Designing a minibinder for a Clostridium phage tail terminator protein

A tyrosine, its flat ring tipped with a hydroxyl, sits on a strand at the site considered here, among greasy and acidic side chains. The target is a phage tail terminator family protein from Clostridium, possibly just one domain of it, and the binder is an 82-residue minibinder.

Target sequence: MIIEIYKSVILKLKKIIKNSGFNGLKIIDEEVEGTIIRPSIKLTLDDVNSQNLTSEYNNNNLKFRLYFFAKDRNKYKLDNLKMSELLVKELTFIEVDDIGIEIEELQIETVDTVLVCSFSINYYEINNKKNYDSDNEEFMENLIYEEEI

Starting binder: NREFNFEFENREELVDALLDLGDEMSSIKSREERRKFARELSRQVRGQGPAIRRIVQIVVLHVFHNRKPSRKQLEELLRKLQ

Predicted starting complex, target first:
């Protein structure tokens, strides 16, 4: 489920950008040696937490971070404001298999000219196991990190 | 268009509405029509508080696994999601 959510976030970002004043903006999906391409967006999945909500449901919390690198690092303020306005307006939900999953806890700040947008996605899974923990090939793809805050 | 109401005076009425929602979705035999219903539901629930948004998502998930949430399950979920 994590891979599907990650891909859906990328697809959502592509749609938002295509229909905006940032049409043609590059989305960087992997670490690149050397200078960061400008203008661009980089998306990272920073944290994954899984916990039992009940004996029958799991809650998976995925924390994403988005970096926007304005075209001109010395004239970034207006572009960062425009990107902030766009993300606040449009980065509100994703669709996974035609089901809307809400983007939560959206926070935007500028750090050293770079716009940093943090957000969370919660998705829930039904435990198909008969109250036993087992390795099962069904769609019980649990998260690597299981930590309660 | 189907309009959904999530304003209730107490938890018991909310649980009843969620059970009815699950029954309504389960009565839709076409998976494509169920997905359309779920998409419209998700769009309308965005104006609600986080507990309602999350429990509606769980109800939808339950139905797509050909299951119905029980009253006890919904009551426990509401306590946990607050």
């Amino acid at each position: 489920m994590i891979i599907e959510i990650y891909k859906s976030v990328i697809l959502k970002l592509k749609k938002i950008i295509k229909n905006s004043g940032f049409n043609g903006l590059k989305i960087i999906d992997e670490e690149v040696e050397g200078t960061i391409i400008r203008p661009s967006i980089k998306l990272t999945l920073d944290d994954v937490n899984s916990q039992n909500l009940t004996s029958e449901y799991n809650n998976n919390n995925l924390k994403f971070r988005l970096y926007f690198f304005a075209k001109d690092r010395n004239k970034y303020k207006l572009d960062n404001l425009k990107m902030s306005e766009l993300l606040v307006k449009e980065l509100t939900f994703i669709e996974v298999d035609d089901i809307g999953i809400e983007i939560e806890e959206l926070q935007i700040e500028t750090v050293d000219t770079v716009l940093v947008c943090s957000f969370s996605i919660n998705y829930y899974e039904i435990n198909n196991k008969k109250n036993y923990d087992s390795d099962n090939e069904e769609f019980m793809e649990n998260l690597i990190y299981e930590e309660e805050i | 268009n189907r309009e959904f109401n999530f304003e209730f005076e107490n938890r018991e009425e909310l649980v009843d509405a969620l059970l009815d929602l699950g029954d309504e979705m389960s009565s839709i035999k076409s998976r494509e029509e169920r997905r359309k219903f779920a998409r419209e539901l998700s769009r309308q629930v965005r104006g609600q508080g986080p507990a309602i948004r999350r429990i509606v998502q769980i109800v939808v998930l339950h139905v797509f696994h050909n299951r119905k949430p029980s009253r006890k399950q919904l009551e426990e979920l509401l306590r946990k999601l607050q």

All structures and changes in binding come from a computer model's assessment of each variant's interface, and none is measured. Each variant adds binder mutations to the best design so far and is compared with it. At the start, the model cannot place the binder reliably.

Q: What do R35F in helix 2 and L61I in helix 3 do?

A: The modelled interaction stays about the same. F35 rests against target D98, and I61 grazes target I99 and Y124, but there is no dependable earlier pose for comparison. Neither mutation is kept.

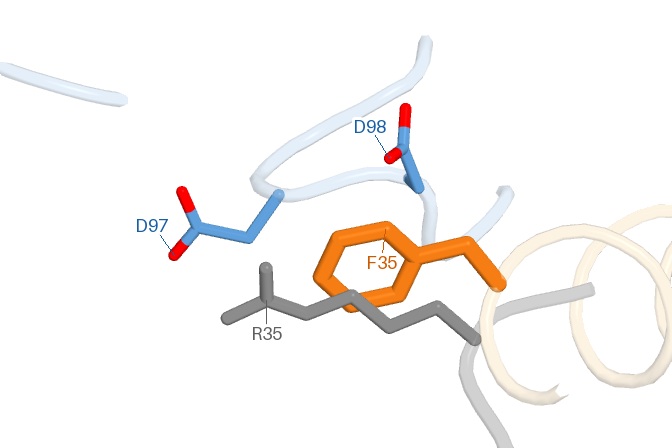
R35F near target D97 and D98, with the old side chain gray, the new one orange and target residues blue. Throughout, dashed lines are the polar contacts of just the one model drawn; the text counts only contacts that most of the models share.

Q: How does H62I in helix 3 fare with E76S in helix 4?

A: This variant comes out behind in the prediction and is dropped. Its placement is as uncertain as before, so contacts offer no explanation.

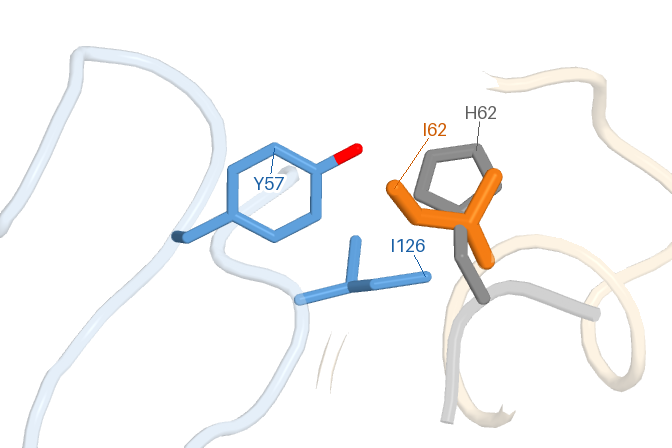
H62I with target Y57 and I126.

Q: What about H62T with the loop mutation R67N?

A: The modelled interaction gets much stronger. The binder now settles into place, with T62 hydrogen bonding to target Y57 and N67 making no lasting contact. Threonine is smaller than histidine and has a hydroxyl that isoleucine lacks, which may suit the tyrosine, though R67N could also contribute. Both mutations carry forward.

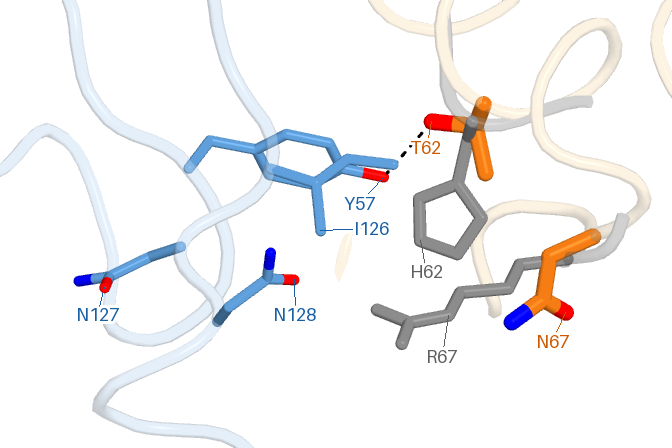
H62T and R67N with target Y57, I126, N127 and N128.

Q: What happens with R35N and E76R?

A: The variant is predicted to bind worse. Binder R35 lies against target D98 and forms a salt bridge with it, whereas neutral N35 only brushes it. E76, which rests on target T54 uncomfortably near the like charge of E56, becomes an arginine that pairs with E56. That apparent gain may not cover the loss at D98, and both mutations are discarded.

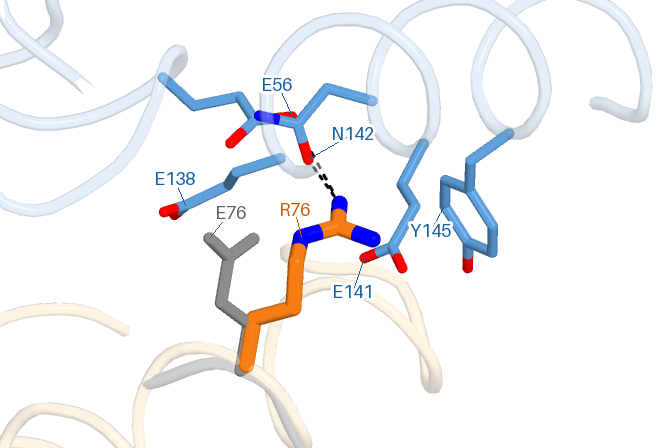
E76R, overlaid on the new pose, with target E56, E138 and E141.

Q: How do M25F in helix 1 and N66G in the loop affect binding?

A: The modelled interaction gets weaker, so neither stays. Neither position holds a steady contact before or after, and binder F64 actually gains packing on target I99. The contacts leave this result unexplained.

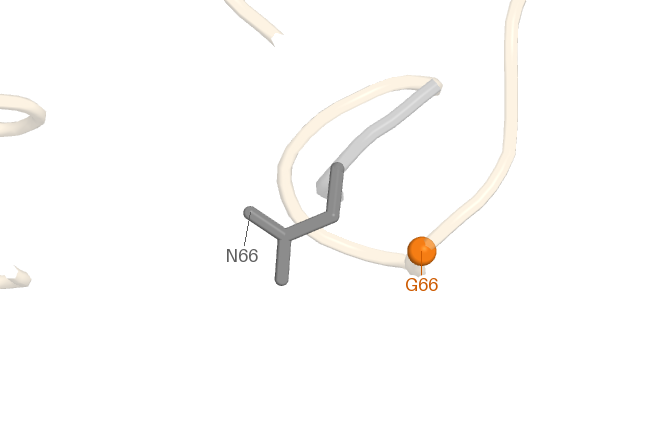
N66G, with no target residue close enough to draw.

Q: What follows from Q57Y in helix 3 and Q73V in helix 4?

A: The variant falls far behind in the prediction and is set aside. The new tyrosine lies against target Y124, as the glutamine does, while position 73 moves from target E56 to target Y57. The pose shifts, perhaps to accommodate the bulkier ring or the loss of a polar neighbour for E56.

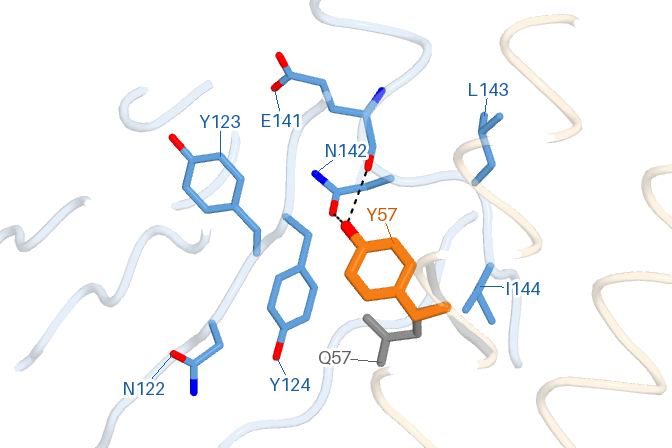
Q57Y, overlaid on the new pose, with target N122, Y123 and Y124.

Q: How does R35K do alongside F64W in helix 3?

A: Predicted binding is worse, and the pair is dropped. Lysine keeps the salt bridge to target D98 but loses arginine's packing there. F64 also rests on D98, whereas the larger W64 only skims target M140 in a shifted pose. Preserving the charge alone seems insufficient here.

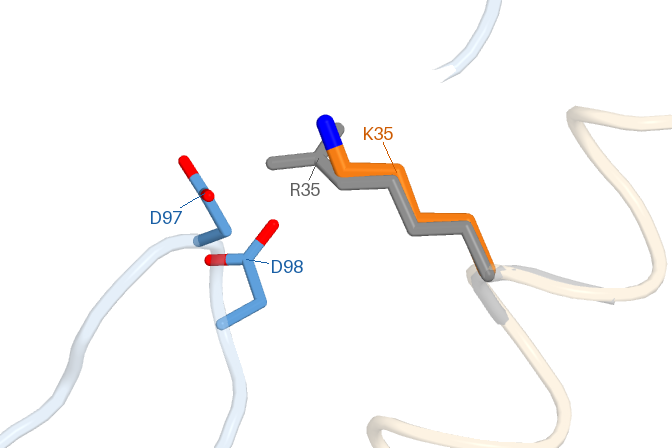
R35K, overlaid on the new pose, with target D97 and D98.

Q: What is the effect of S42Q in helix 2 and N67F in the loop?

A: This variant comes out far ahead in the prediction. S42 hardly reaches target G100, but the longer Q42 packs against F93 and G100 and hydrogen bonds to the G100 backbone. Where N67 has no steady partner, F67 nestles against target F139 and L143, plausibly burying greasy surface. The pose shifts, and binder Q57 gains a hydrogen bond to the backbone of target N122. Either mutation may be responsible, and both join the best design so far.

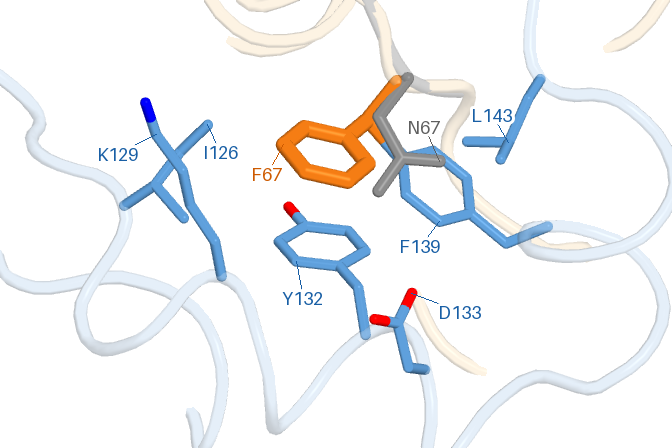
N67F, overlaid on the new pose, with target I126, Y132, F139 and L143.

Q: What comes of R39W in helix 2 with L77F in helix 4?

A: The modelled interaction gets much weaker. Binder R39 packs against target F93 and E95, forms a salt bridge with E95 and hydrogen bonds to the D98 backbone. Tryptophan retains only the F93 contact. F77 touches target L53, T54 and Y57 just as leucine does, so the lost polar links are the more visible suspect. Neither mutation is kept.

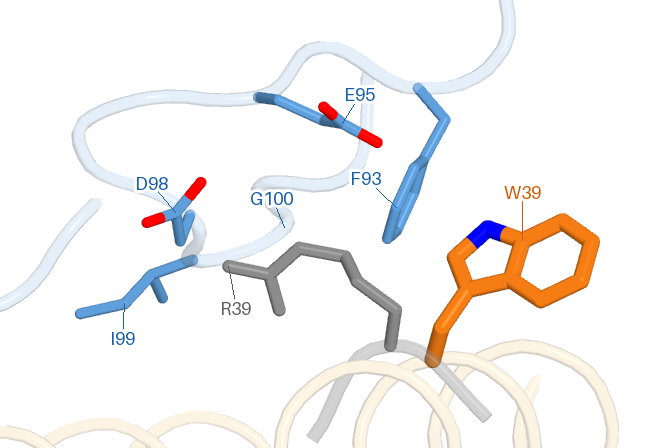
R39W with target F93, E95 and D98.

Q: How does Q42H fare with the loop mutation P69F?

A: It comes out behind in the prediction and is discarded. H42 preserves glutamine's contacts with target F93 and G100, including the hydrogen bond, and F69 leans on target Y57, which proline only grazes. These contacts do not account for the decline, though proline's stiffness may matter to the loop.

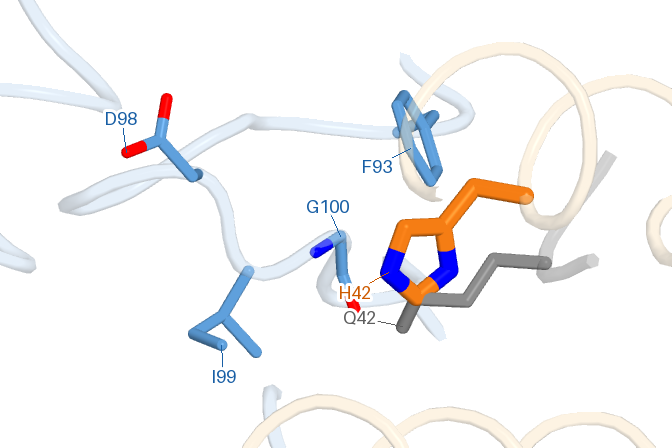
Q42H with target F93, I99 and G100.

Q: What if Q57Y is paired with R34K in helix 2?

A: The variant is predicted to bind worse. Position 34 has no lasting contact either way. Binder Q57 packs on target I101 and Y124 and hydrogen bonds to the backbone at E102 and N122. Tyrosine extends the packing to I99 and Y123 but forfeits those bonds, probably a poor trade. Both mutations are left behind.

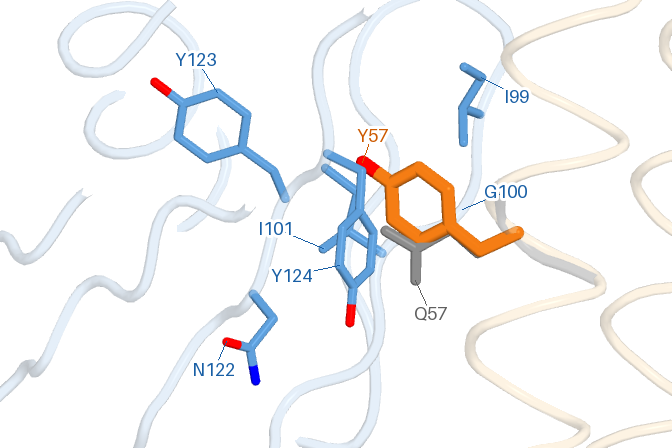
Q57Y, overlaid on the new pose, with target I99, I101, N122 and Y124.

Q: What do R53Y in helix 3 and E76N in helix 4 bring?

A: They weaken the modelled interaction and are dropped. Binder R53 forms a salt bridge with target E102, while uncharged tyrosine merely rests against it. N76 removes the repulsion near target E56 but nearly loses touch with T54. Binder Q57 also loses its bond to target N122. Relieving the repulsion apparently cannot offset these losses.

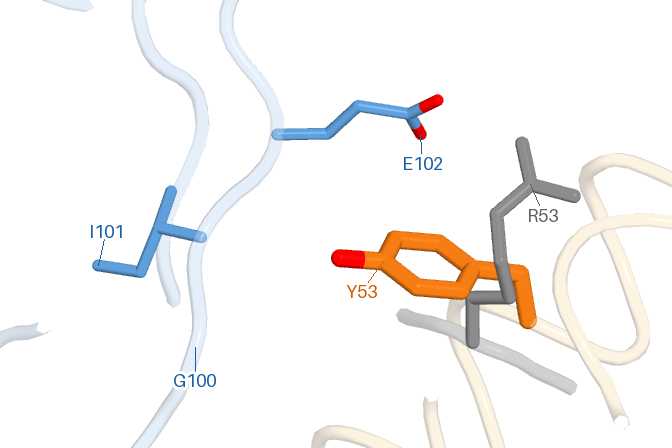
R53Y with target G100, I101 and E102.

Q: How does R39K do together with L77F?

A: Predicted binding is far worse, so neither stays. Lysine keeps the salt bridge to target E95 but gives up arginine's packing and its bond to the D98 backbone, and F77 loses target T54. Arginine's broad, flat tip may matter beyond its charge. However, both variants that replace R39 carry L77F, so an oversized ring could explain either decline.

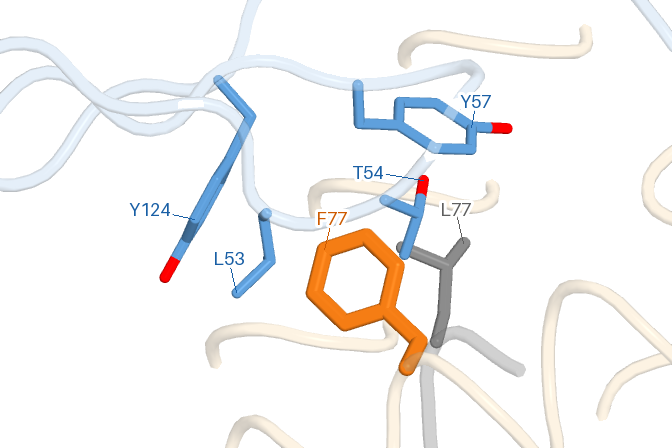
L77F with target L53, T54, Y57 and Y124.

Q: What happens with R46A in helix 2 and R53L?

A: The variant lands far behind in the prediction and is rejected. Alanine loses the packing of R46 on target F93. Leucine, like tyrosine earlier, touches target E102 without a salt bridge, and binder Q57 again loses its bond to target N122. Removing positive charge probably hurts against so acidic a surface.

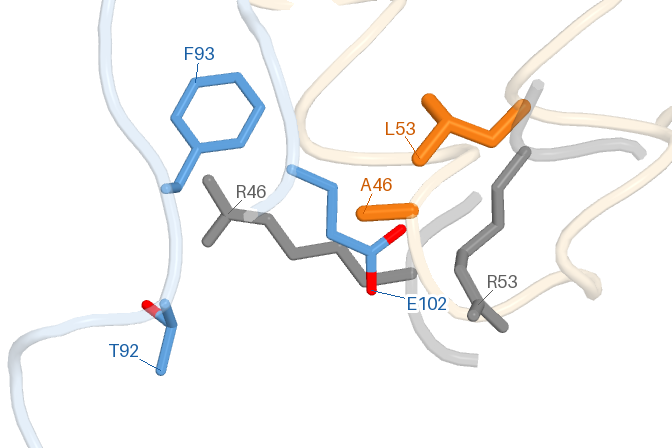
R53L and R46A with target T92, F93 and E102.

Q: What is the result of Q57F with F67R?

A: The modelled interaction becomes much weaker. F57 packs broadly, as tyrosine does, but cannot make glutamine's hydrogen bonds to the target backbone. R67 abandons target F139 and L143 and only brushes I126 and N128, suggesting that a charged side chain suits that greasy patch poorly. Neither mutation carries forward.

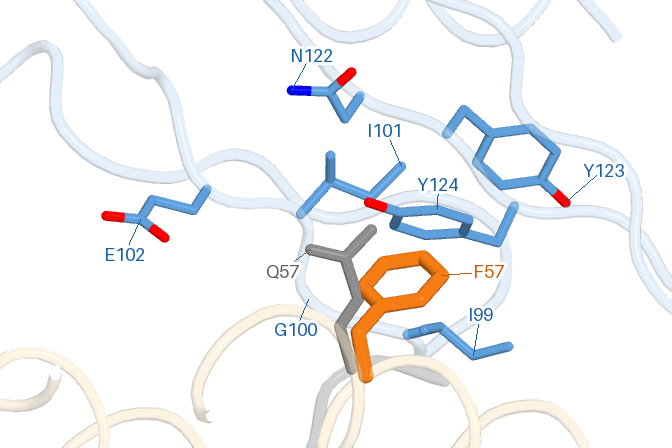
Q57F with target I101, E102, N122 and Y124.

Q: How do I58A in helix 3 and N66E in the loop turn out?

A: The variant is predicted to bind far worse and is dropped. A58 still meets target Y57 and Y124, but probably fills less space than isoleucine. E66 loses asparagine's light contact with target L143, I144 and Y145, and adds negative charge facing an acidic protein. The pose shifts, and binder Q42 and Q57 lose packing.

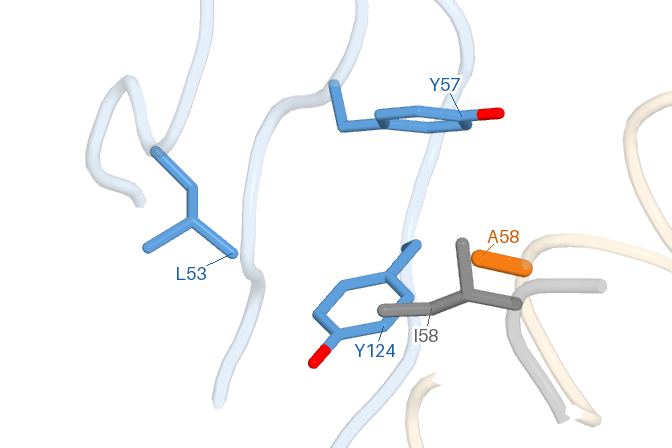
I58A with target L53, Y57 and Y124.

The best design overall carries S42Q, H62T and R67F, the last reached through asparagine. It comes out far ahead of the start in the prediction, with a confidently modelled interface.

Final binder: NREFNFEFENREELVDALLDLGDEMSSIKSREERRKFARELQRQVRGQGPAIRRIVQIVVLTVFHNFKPSRKQLEELLRKLQ

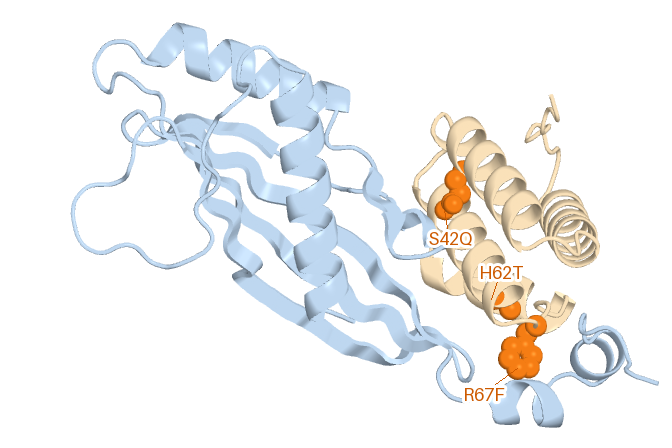
The final complex, with the target pale blue, the binder pale orange and side chains that differ from the start as orange spheres.

What this target wants must be inferred from paired mutations. The predictions favor arginines at binder positions 31, 35, 39, 53 and 54, facing target E95, D98, E102 and E104, with R46 lying on target F93. They favor glutamines at 42 and 57 that reach the target backbone, and a small hydroxyl-bearing residue at 62 for target Y57.

Hydrophobic packing completes the modelled interface. Binder F67 meets target F139 and L143, I58 and L61 meet target Y124, F64 meets target I99, and L77 and L81 meet target L53. The predictions discourage replacing the arginines at 35, 39 and 53, even with lysine at the first two. They also weigh against aromatic rings at 57, larger side chains at 64 and 77, alanine at 58, and charges at 66 and 67.